# Antibody Fv designs against Mycoplasma translation initiation factor IF-1

Target, Mycoplasma IF-1: MSKDSSKFSLEGKVVKMVTAENVKVELSNKKVMDCHLAKKLKKYSSYILEGDPVIVEIDPYDLSKGKIIERIKVR

Starting Fv, with heavy (H:) and light (L:) chains each numbered sequentially: VH: EVQLVESGGGLVKPGGSLRLSCAASGFMFRIYDMHWVRQTPEKRLEWVATIDFFKNDKYFPDSVKGRFTISRDNAKNSLYLQMNSLRAEDTAVYYCARQNNMVTKYGRAGMDVWGQGTTVTVSS VL: DIVMTQTPLSLSVTPGQPASISCKSSQRLLDSLGYTRLNWYLQKPGQSPQLLIYYASNRFSGVPDRFSGSGSGTDFTLKISRVEAEDVGVYYCMQDPDYPYTFGGGTKVEIK

Co-folded model of the target and the binder:
């Protein structure tokens, strides 16, 4: 199951922005997931702050790390 | 068709044990938080357990903590409630319920799928 | 624990008339993303509960628009603009920003 059609997305809140490869995101169930920025978002890492809402893409068969694919730009 | 079906209810004496099962179908079970909610004979609804999809962390109210445990088997699309040291006040209809995780902007939009319930009676 | 208080305990409504159900929480129901986590469920006779409203005011898929939820802070209201026979049952509010999750005591709606 390596195709993108099996992945899903959740909203989360950035709780720690260490690097583009190491972002901690709190999911709606209050759990903190280790994430990385999608390649296209790496230029904007200085604009992504603690507390920012983001969309995380998750592989349902590999929950070890999520991918931030979008910063929610409006509240 | 999205469906949850509970089983394993019955009559048990105080201090006994019972294991409830919930069979899920029609959706990708492994990405959902799952709950057990019970309805007492007085028709009150009480949340009794949650297991998250992320790391299978488990949550309980004080009324059942230490006596009940929740588990899941993602390969079998199944949710379980192990109930030990049962008391008369545990008598209820037990529902399994799916947390709606998949509303895009709203990541926890209530319990959107419920089973039909299974009845547990704890009586001498 | 967050206490959820529903009023009235029951109400009898002439068909086609409005109904209003109150739910009060002992504290604000905000989650870590700033959403108000108040849900409404309907349990029709002989059925399991079904979701009506989430996030205080959002109708779940397939719920008729005669149902509306509102509220802020600790005071929440479910309104049925024109009650129909199929609306009979027990309505429950529920909070889920904080464990333990708690329900209101229920409001029985009957048609007169």
């Amino acid at each position: 199951m390596s195709k993108d059609s099996s992945k899903f997305s959740l909203e989360g809140k950035v709780v720690k922005m260490v690097t583009a490869e190491n972002v901690k995101v709190e999911l709606s169930n209050k759990k903190v997931m280790d994430c990385h920025l999608a390649k296209k978002l790496k230029k904007y890492s200085s604009y992504i702050l603690e507390g920012d809402p983001v969309i995380v893409e998750i592989d349902p068969y590999d929950l070890s790390k999520g991918k931030i694919i979008e910063r929610i730009k409006v509240r | 068709e999205v469906q949850l079906v509970e089983s394993g209810g019955g009559l048990v004496k105080p201090g006994g044990s019972l294991r409830l099962s919930c069979a899920a179908s029609g959706f990708m079970f492994r990405i959902y938080d799952m709950h057990w909610v019970r309805q007492t004979p007085e028709k009150r609804l009480e949340w009794v357990a949650t297991i998250d999809f992320f790391k299978n962390d488990k949550y309980f109210p004080d009324s059942v903590k230490g006596r009940f445990t929740i588990s899941r088997d993602n390969a079998k699309n199944s949710l379980y409630l192990q109930m030990n040291s049962l008391r008369a006040e545990d008598t209820a209809v037990y529902y399994c319920a799916r947390q709606n995780n998949m509303v895009t902007k709203y990541g926890r939009a209530g319990m959107d799928v419920w089973g039909q319930g299974t009845t547990v009676t704890v009586s001498s | 624990d967050i206490v959820m208080t529903q009023t009235p305990l029951s109400l009898s409504v002439t068909p086609g008339q409005p109904a209003s159900i109150s739910c009060k929480s002992s504290q604000r129901l905000l989650d870590s993303l700033g959403y108000t986590r108040l849900n409404w469920y309907l349990q029709k006779p002989g059925q399991s509960p079904q979701l009506l409203i989430y996030y205080a005011s959002n109708r779940f898929s397939g719920v008729p628009d005669r149902f509306s939820g509102s509220g802020s802070g600790t005071d929440f209201t479910l309104k049925i603009s024109r009650v129909e026979a199929e609306d009979v049952g027990v309505y429950y509010c529920m909070q889920d920003p904080d464990y333990p999750y708690t329900f209101g005591g229920g409001t029985k709606v009957e048609i007169k």

All structures described here were modeled, and the binding outcomes are predictions drawn from those models rather than measurements.

## CDR-L1 and the loops facing target Lys30 and Lys31

Design 1 made the substitution L:Tyr35Lys and came out level with the start in the prediction. The tyrosine, in CDR-L1, had lain against target Glu11 and hydrogen-bonded to it, whereas the lysine formed a salt bridge. One polar partner apparently served as well as the other, and the start was retained.

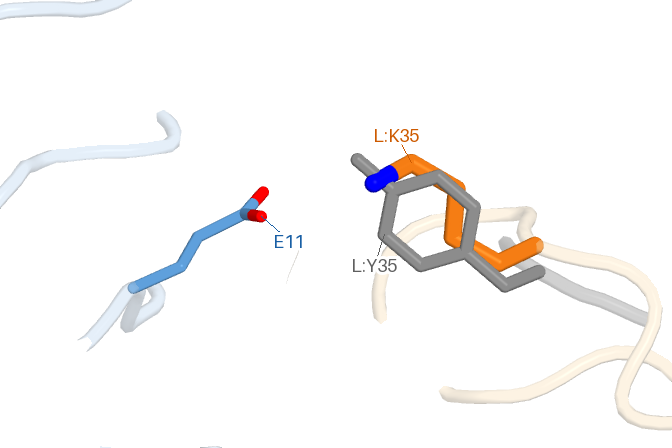
L:Tyr35Lys beside target Glu11, with the old side chain gray, the new one orange and the target blue. Only one of the repeated predictions is pictured each time, with dashes for its possible hydrogen bonds; the discussion ignores those that don't recur across predictions.

Design 2 paired H:Phe54Ile with H:Lys55Gly in CDR-H2 and also tied with the start. The phenylalanine had covered target Lys31, Val32, Met33 and Leu63, while the smaller isoleucine reached only Lys31 and Leu63. Neither residue at H:55 held a steady contact. Gains elsewhere, including a hydrogen bond from H:Asp33 to target Asn29, may have balanced the losses. Neither substitution was kept.

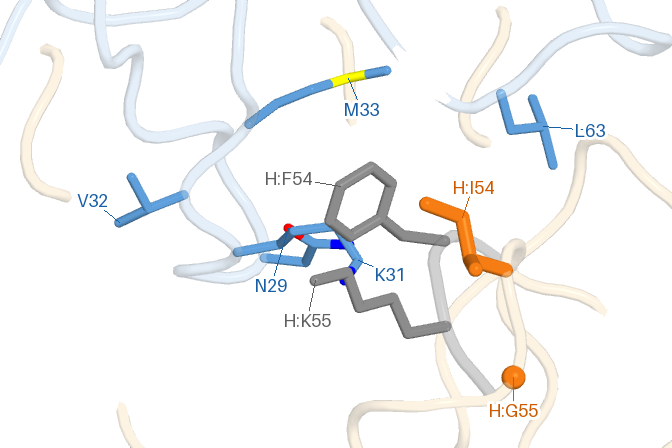
H:Phe54Ile and H:Lys55Gly with target Asn29, Lys31, Val32, Met33 and Leu63.

With H:Asp57Glu in CDR-H2 and L:Pro97Leu in CDR-L3, design 3 came out ahead, and both were carried forward. The local contacts did not explain why. The aspartate's salt bridge to target Lys31 gave way to a glancing contact in this model, and L:97 kept its backbone hydrogen bond to target Lys30. Farther off, target Glu11 gained packing from H:Val103 and a salt bridge from H:Arg108. These may have helped, but neither substitution could be credited alone.

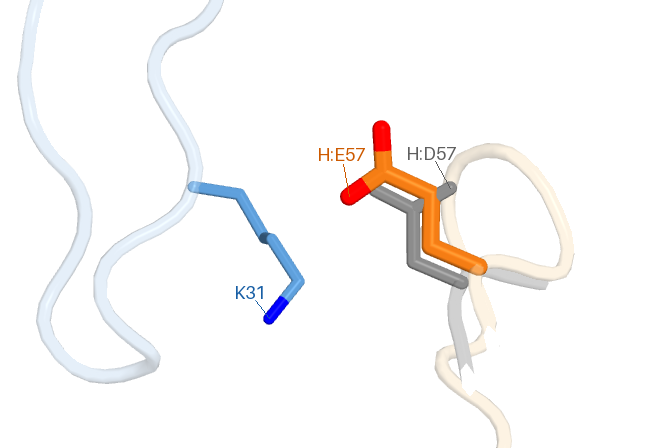
H:Asp57Glu beside target Lys31.

Design 4 introduced L:Leu33Arg in CDR-L1 and fell behind design 3 in the prediction. Leucine had rested along the target strand at Glu11, Gly12 and Lys13. Arginine instead lay against target Ser28 and hydrogen-bonded to the backbone of Glu26 and Leu27. Those bonds seemingly did not repay the loss of compact nonpolar packing, so leucine stayed.

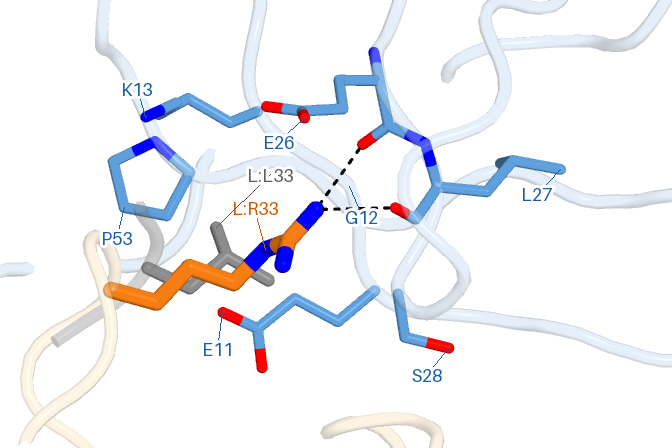
L:Leu33Arg with target Glu11 to Lys13, Glu26 to Ser28, and Pro53.

## CDR-H3 and the residues around target Lys31

H:Asn101Trp in CDR-H3 gave design 5, which came out far ahead and became the best design so far. Asparagine had only grazed target Ser9, Leu10, Ser28 and Asn29. Tryptophan packed against the last three, and its backbone hydrogen-bonded to Ser28. The broad indole probably filled space between the target's strand and loop that a small amide had left open.

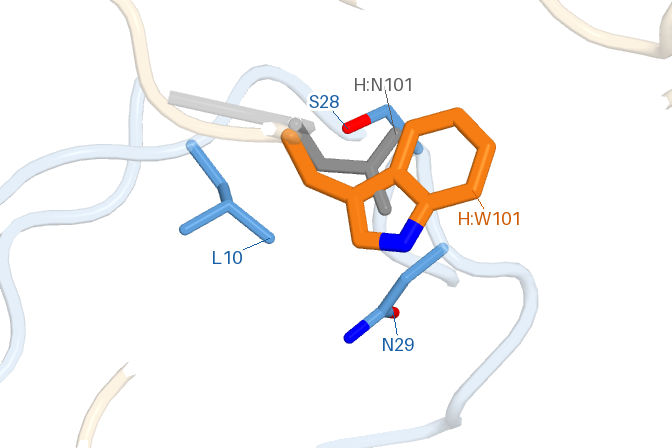
H:Asn101Trp with target Leu10, Ser28 and Asn29.

Design 6, carrying H:Asp52Arg in CDR-H2, landed far behind design 5 and was dropped. The aspartate had packed against target Lys31 and formed a salt bridge with it. The variant could not be placed reliably on the target, so its contacts were unknown. A longer, positively charged side chain facing a lysine was a plausible cause.

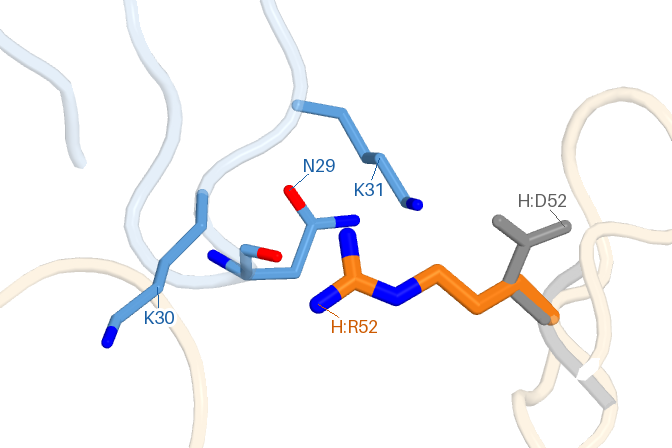
H:Asp52Arg laid onto the earlier design's pose, near target Asn29, Lys30 and Lys31.

In design 7, H:Tyr59Trp came out behind and was discarded. This CDR-H2 tyrosine had hydrogen-bonded to target Lys31, which the tryptophan hardly reached. Tryptophan has no hydroxyl to accept a bond from lysine, so the position probably needed that group more than a larger ring.

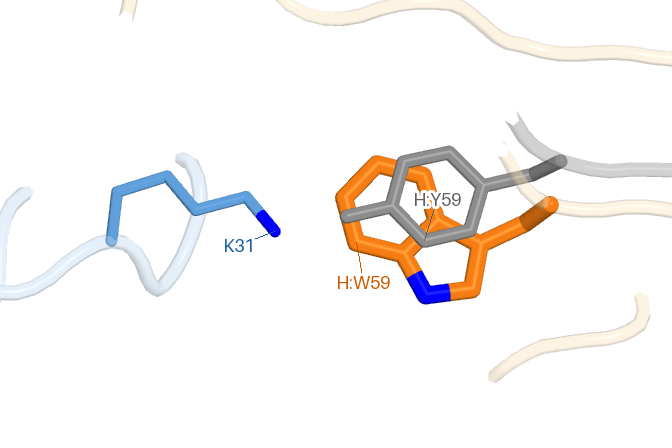
H:Tyr59Trp beside target Lys31.

Design 8 made H:Met102Asn in CDR-H3, and the prediction put it far behind design 5. Like methionine, asparagine lay against target Phe8, and it added a hydrogen bond to the backbone of Ser9, while H:Trp101 lost its bond to target Ser28. Burying an amide beside a phenyl ring may have cost more in lost hydration than the new bond returned. Methionine stayed.

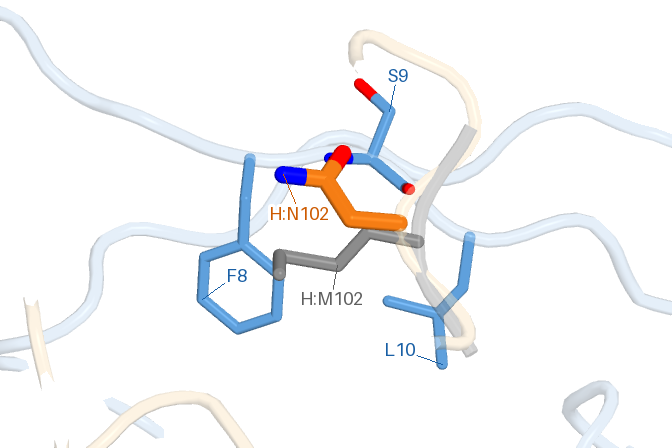
H:Met102Asn with target Phe8, Ser9 and Leu10.

H:Glu57Gly and L:Arg37Lys together left design 9 far behind, and neither was kept. In the model of design 5, H:Glu57 had formed a salt bridge with target Lys31, and L:Arg37 in CDR-L1 had hydrogen-bonded to the backbone of target Ser28. Glycine made no lasting contact, and the shorter lysine only brushed Ser28. Either loss could have mattered.

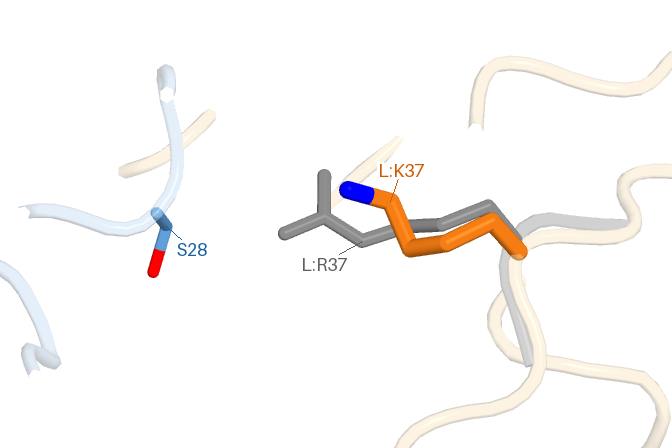
L:Arg37Lys beside target Ser28.

Design 10 carried H:Glu57Tyr alone and came out behind design 5. Tyrosine packed against target Lys31 but could not reproduce the salt bridge. This suggested that the position's value lay in its negative charge, and glutamate was retained.

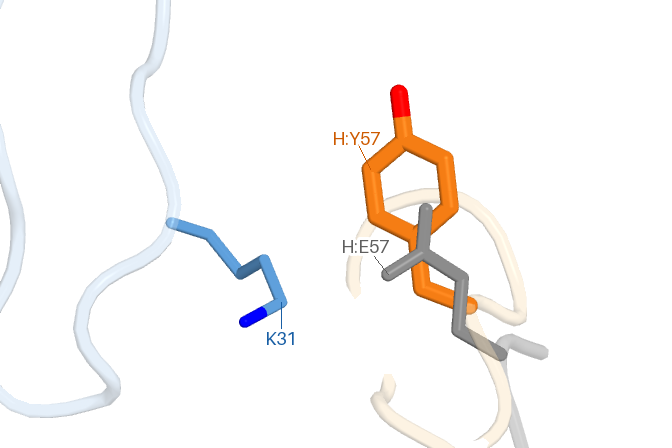
H:Glu57Tyr beside target Lys31.

## The nonpolar patch around target Phe8 and Leu63

Design 11 combined H:Phe53Lys in CDR-H2 with L:Leu97Trp and finished far behind design 5. The phenylalanine had contacted target Phe8 and Leu63, and the leucine's backbone had bonded to target Lys30. No dependable pose emerged for the variant. A charge on the nonpolar patch, excess bulk in CDR-L3, or both could have been responsible, and the pair was dropped.

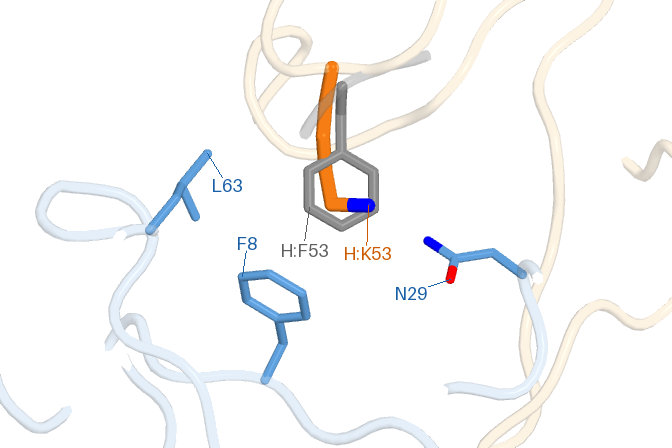
H:Phe53Lys laid onto the earlier design's pose, near target Phe8, Asn29 and Leu63.

With H:Met102Leu, design 12 drew level in the prediction and did not displace design 5. Leucine kept the contact with target Phe8 and also reached Leu10. H:Trp101 lost its bond to target Ser28 here too, without evident penalty, which made polarity the likelier explanation for design 8.

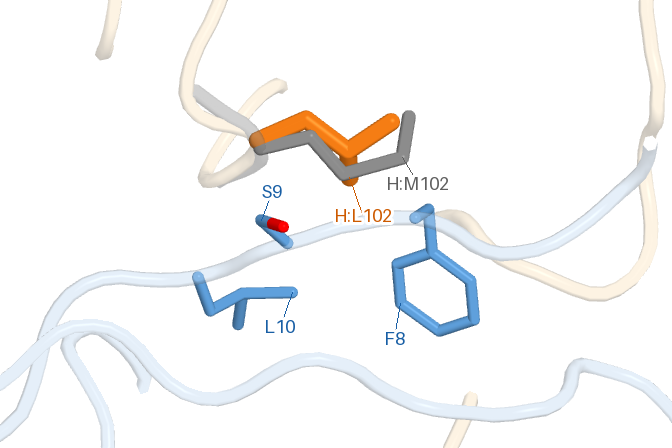
H:Met102Leu with target Phe8, Ser9 and Leu10.

Design 13 joined H:Arg30Ile in CDR-H1 to H:Phe54Ile and came out about even with design 5. Packing at H:30 moved from target Tyr61 to Pro60, while H:54 kept target Lys31 and Met33 but let go of Leu63. Hydrogen bonds were both gained and lost nearby, perhaps canceling out. The pair was not carried forward.

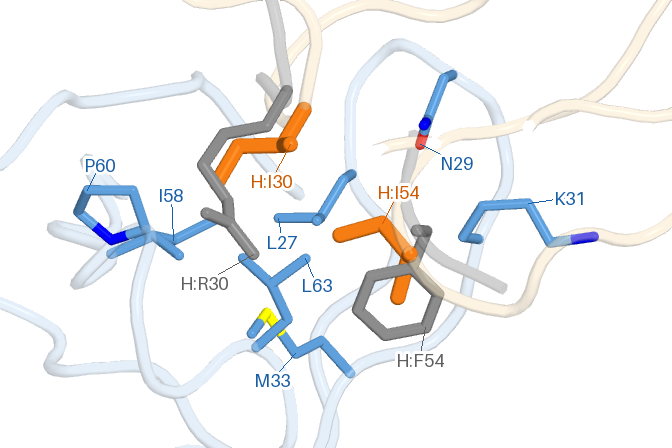
H:Arg30Ile and H:Phe54Ile with target residues including Lys31, Met33, Pro60 and Leu63.

## The flanks at target Glu11 to Lys13 and Lys31 to Met33

L:Tyr35Arg left design 14 level with the best design so far, and tyrosine stayed. As with lysine in design 1, a salt bridge to target Glu11 replaced the tyrosine's hydrogen bond and packing. Pairing charges here appeared to offer no advantage over the neutral contact.

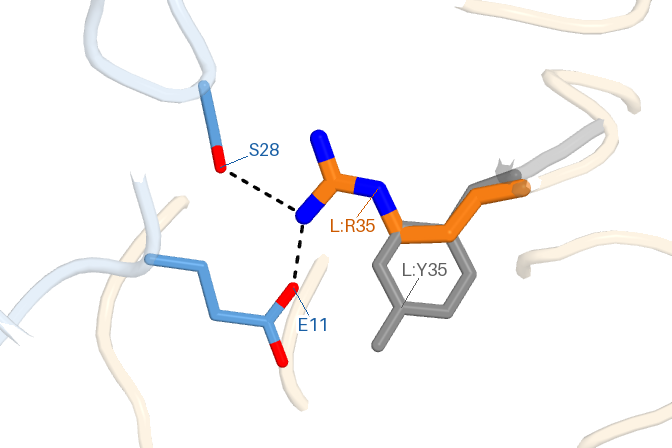
L:Tyr35Arg with target Glu11 and Ser28.

Design 15 made H:Phe54Ile alone and came out ahead in the prediction, becoming the best design so far. Isoleucine kept target Lys31 but gave up Met33 and Leu63. Meanwhile H:Asp33 gained a hydrogen bond to target Asn29, H:Phe53 reached target Leu10 and L:Leu33 reached target Pro53, although bonds to target Glu26 and Ser28 were lost. The smaller side chain may have let its neighbors settle more favorably. The earlier ties hinted that H:Arg30Ile had offset this benefit, and possibly H:Lys55Gly too, though design 2 had a different parent.

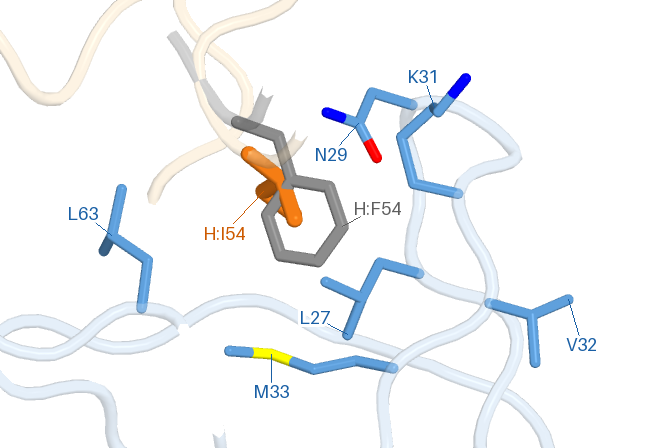
H:Phe54Ile with target Leu27, Asn29, Lys31, Val32, Met33 and Leu63.

Design 16, with H:Asp33Asn in CDR-H1 and L:Ser32Asp in CDR-L1, fell far behind design 15 and was dropped. The aspartate had hydrogen-bonded to target Asn29, and the serine had rested against target Lys13. The variant's placement was too uncertain to read contacts from. The amide may have been a poorer partner for Asn29, or the new acid may have been repelled by nearby target Glu26.

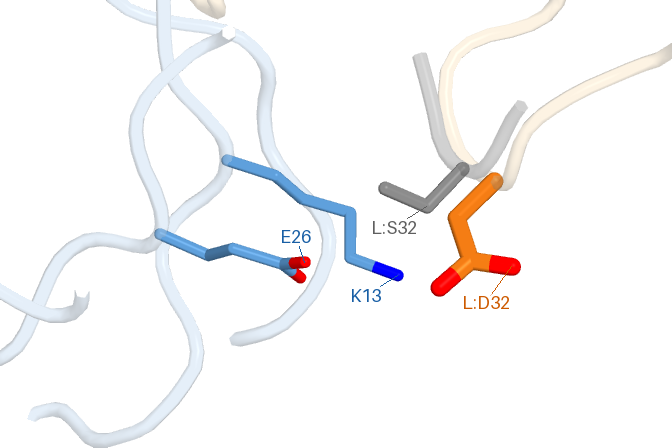
L:Ser32Asp laid onto the earlier design's pose, near target Lys13 and Glu26.

H:Trp101Gly and L:Leu33Gln gave design 17, which came out far behind design 15. Glycine lost the tryptophan's packing on target Leu10, Ser28 and Asn29. Glutamine lay against target Ser28, away from the leucine's site on Glu11 to Lys13 and Pro53. The whole binder shifted, and H:Phe53 left target Phe8. The two effects could not be separated, though designs 4 and 5 suggested that both positions mattered. Neither substitution was kept.

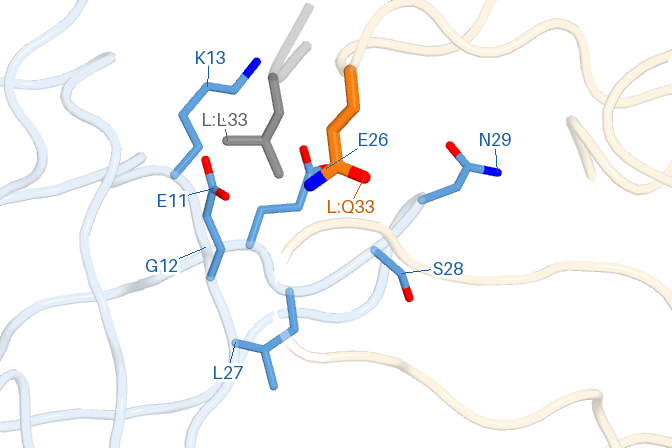
L:Leu33Gln with target Glu11 to Lys13 and Glu26 to Asn29.

## The whole interface

Design 15 was the best overall, carrying H:Phe54Ile, H:Asp57Glu, H:Asn101Trp and L:Pro97Leu. It came out far ahead of the start in the prediction, and its interface was modeled with confidence.

Final Fv: VH: EVQLVESGGGLVKPGGSLRLSCAASGFMFRIYDMHWVRQTPEKRLEWVATIDFIKNEKYFPDSVKGRFTISRDNAKNSLYLQMNSLRAEDTAVYYCARQNWMVTKYGRAGMDVWGQGTTVTVSS VL: DIVMTQTPLSLSVTPGQPASISCKSSQRLLDSLGYTRLNWYLQKPGQSPQLLIYYASNRFSGVPDRFSGSGSGTDFTLKISRVEAEDVGVYYCMQDLDYPYTFGGGTKVEIK

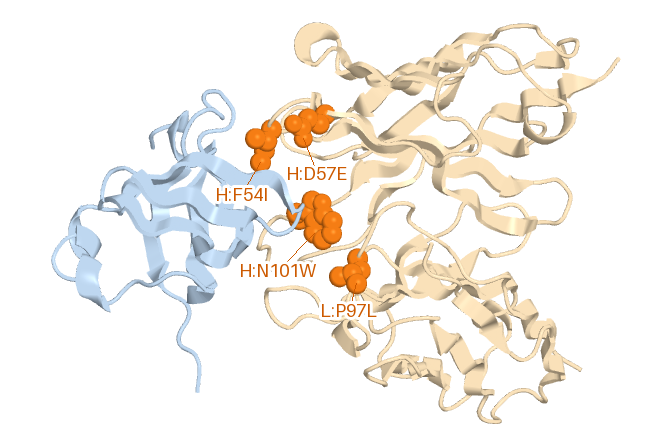
The final complex, with the target pale blue, the binder pale orange and the side chains that differ from the start as orange spheres.

The predictions favored a nonpolar center: tryptophan at H:101 against target Leu10, Ser28 and Asn29, and methionine or leucine at H:102 against target Phe8. H:Phe53 shared that surface, although it was never varied alone. Isoleucine was preferred to phenylalanine at H:54, and leucine suited L:33 along target Glu11 to Lys13.

Around this center, they favored meeting target Lys31 with acids at H:52 and H:57 and a tyrosine hydroxyl at H:59. L:35 accepted tyrosine, lysine or arginine opposite target Glu11. H:Asp33, L:Ser32 and L:Arg37 seemed worth keeping, on the weaker evidence of paired substitutions.

The changes to avoid, by these predictions, were a positive charge at H:52, removal of target Lys31's polar partners, a small residue at H:101, and polar side chains at H:102 or L:33, even where they added a hydrogen bond.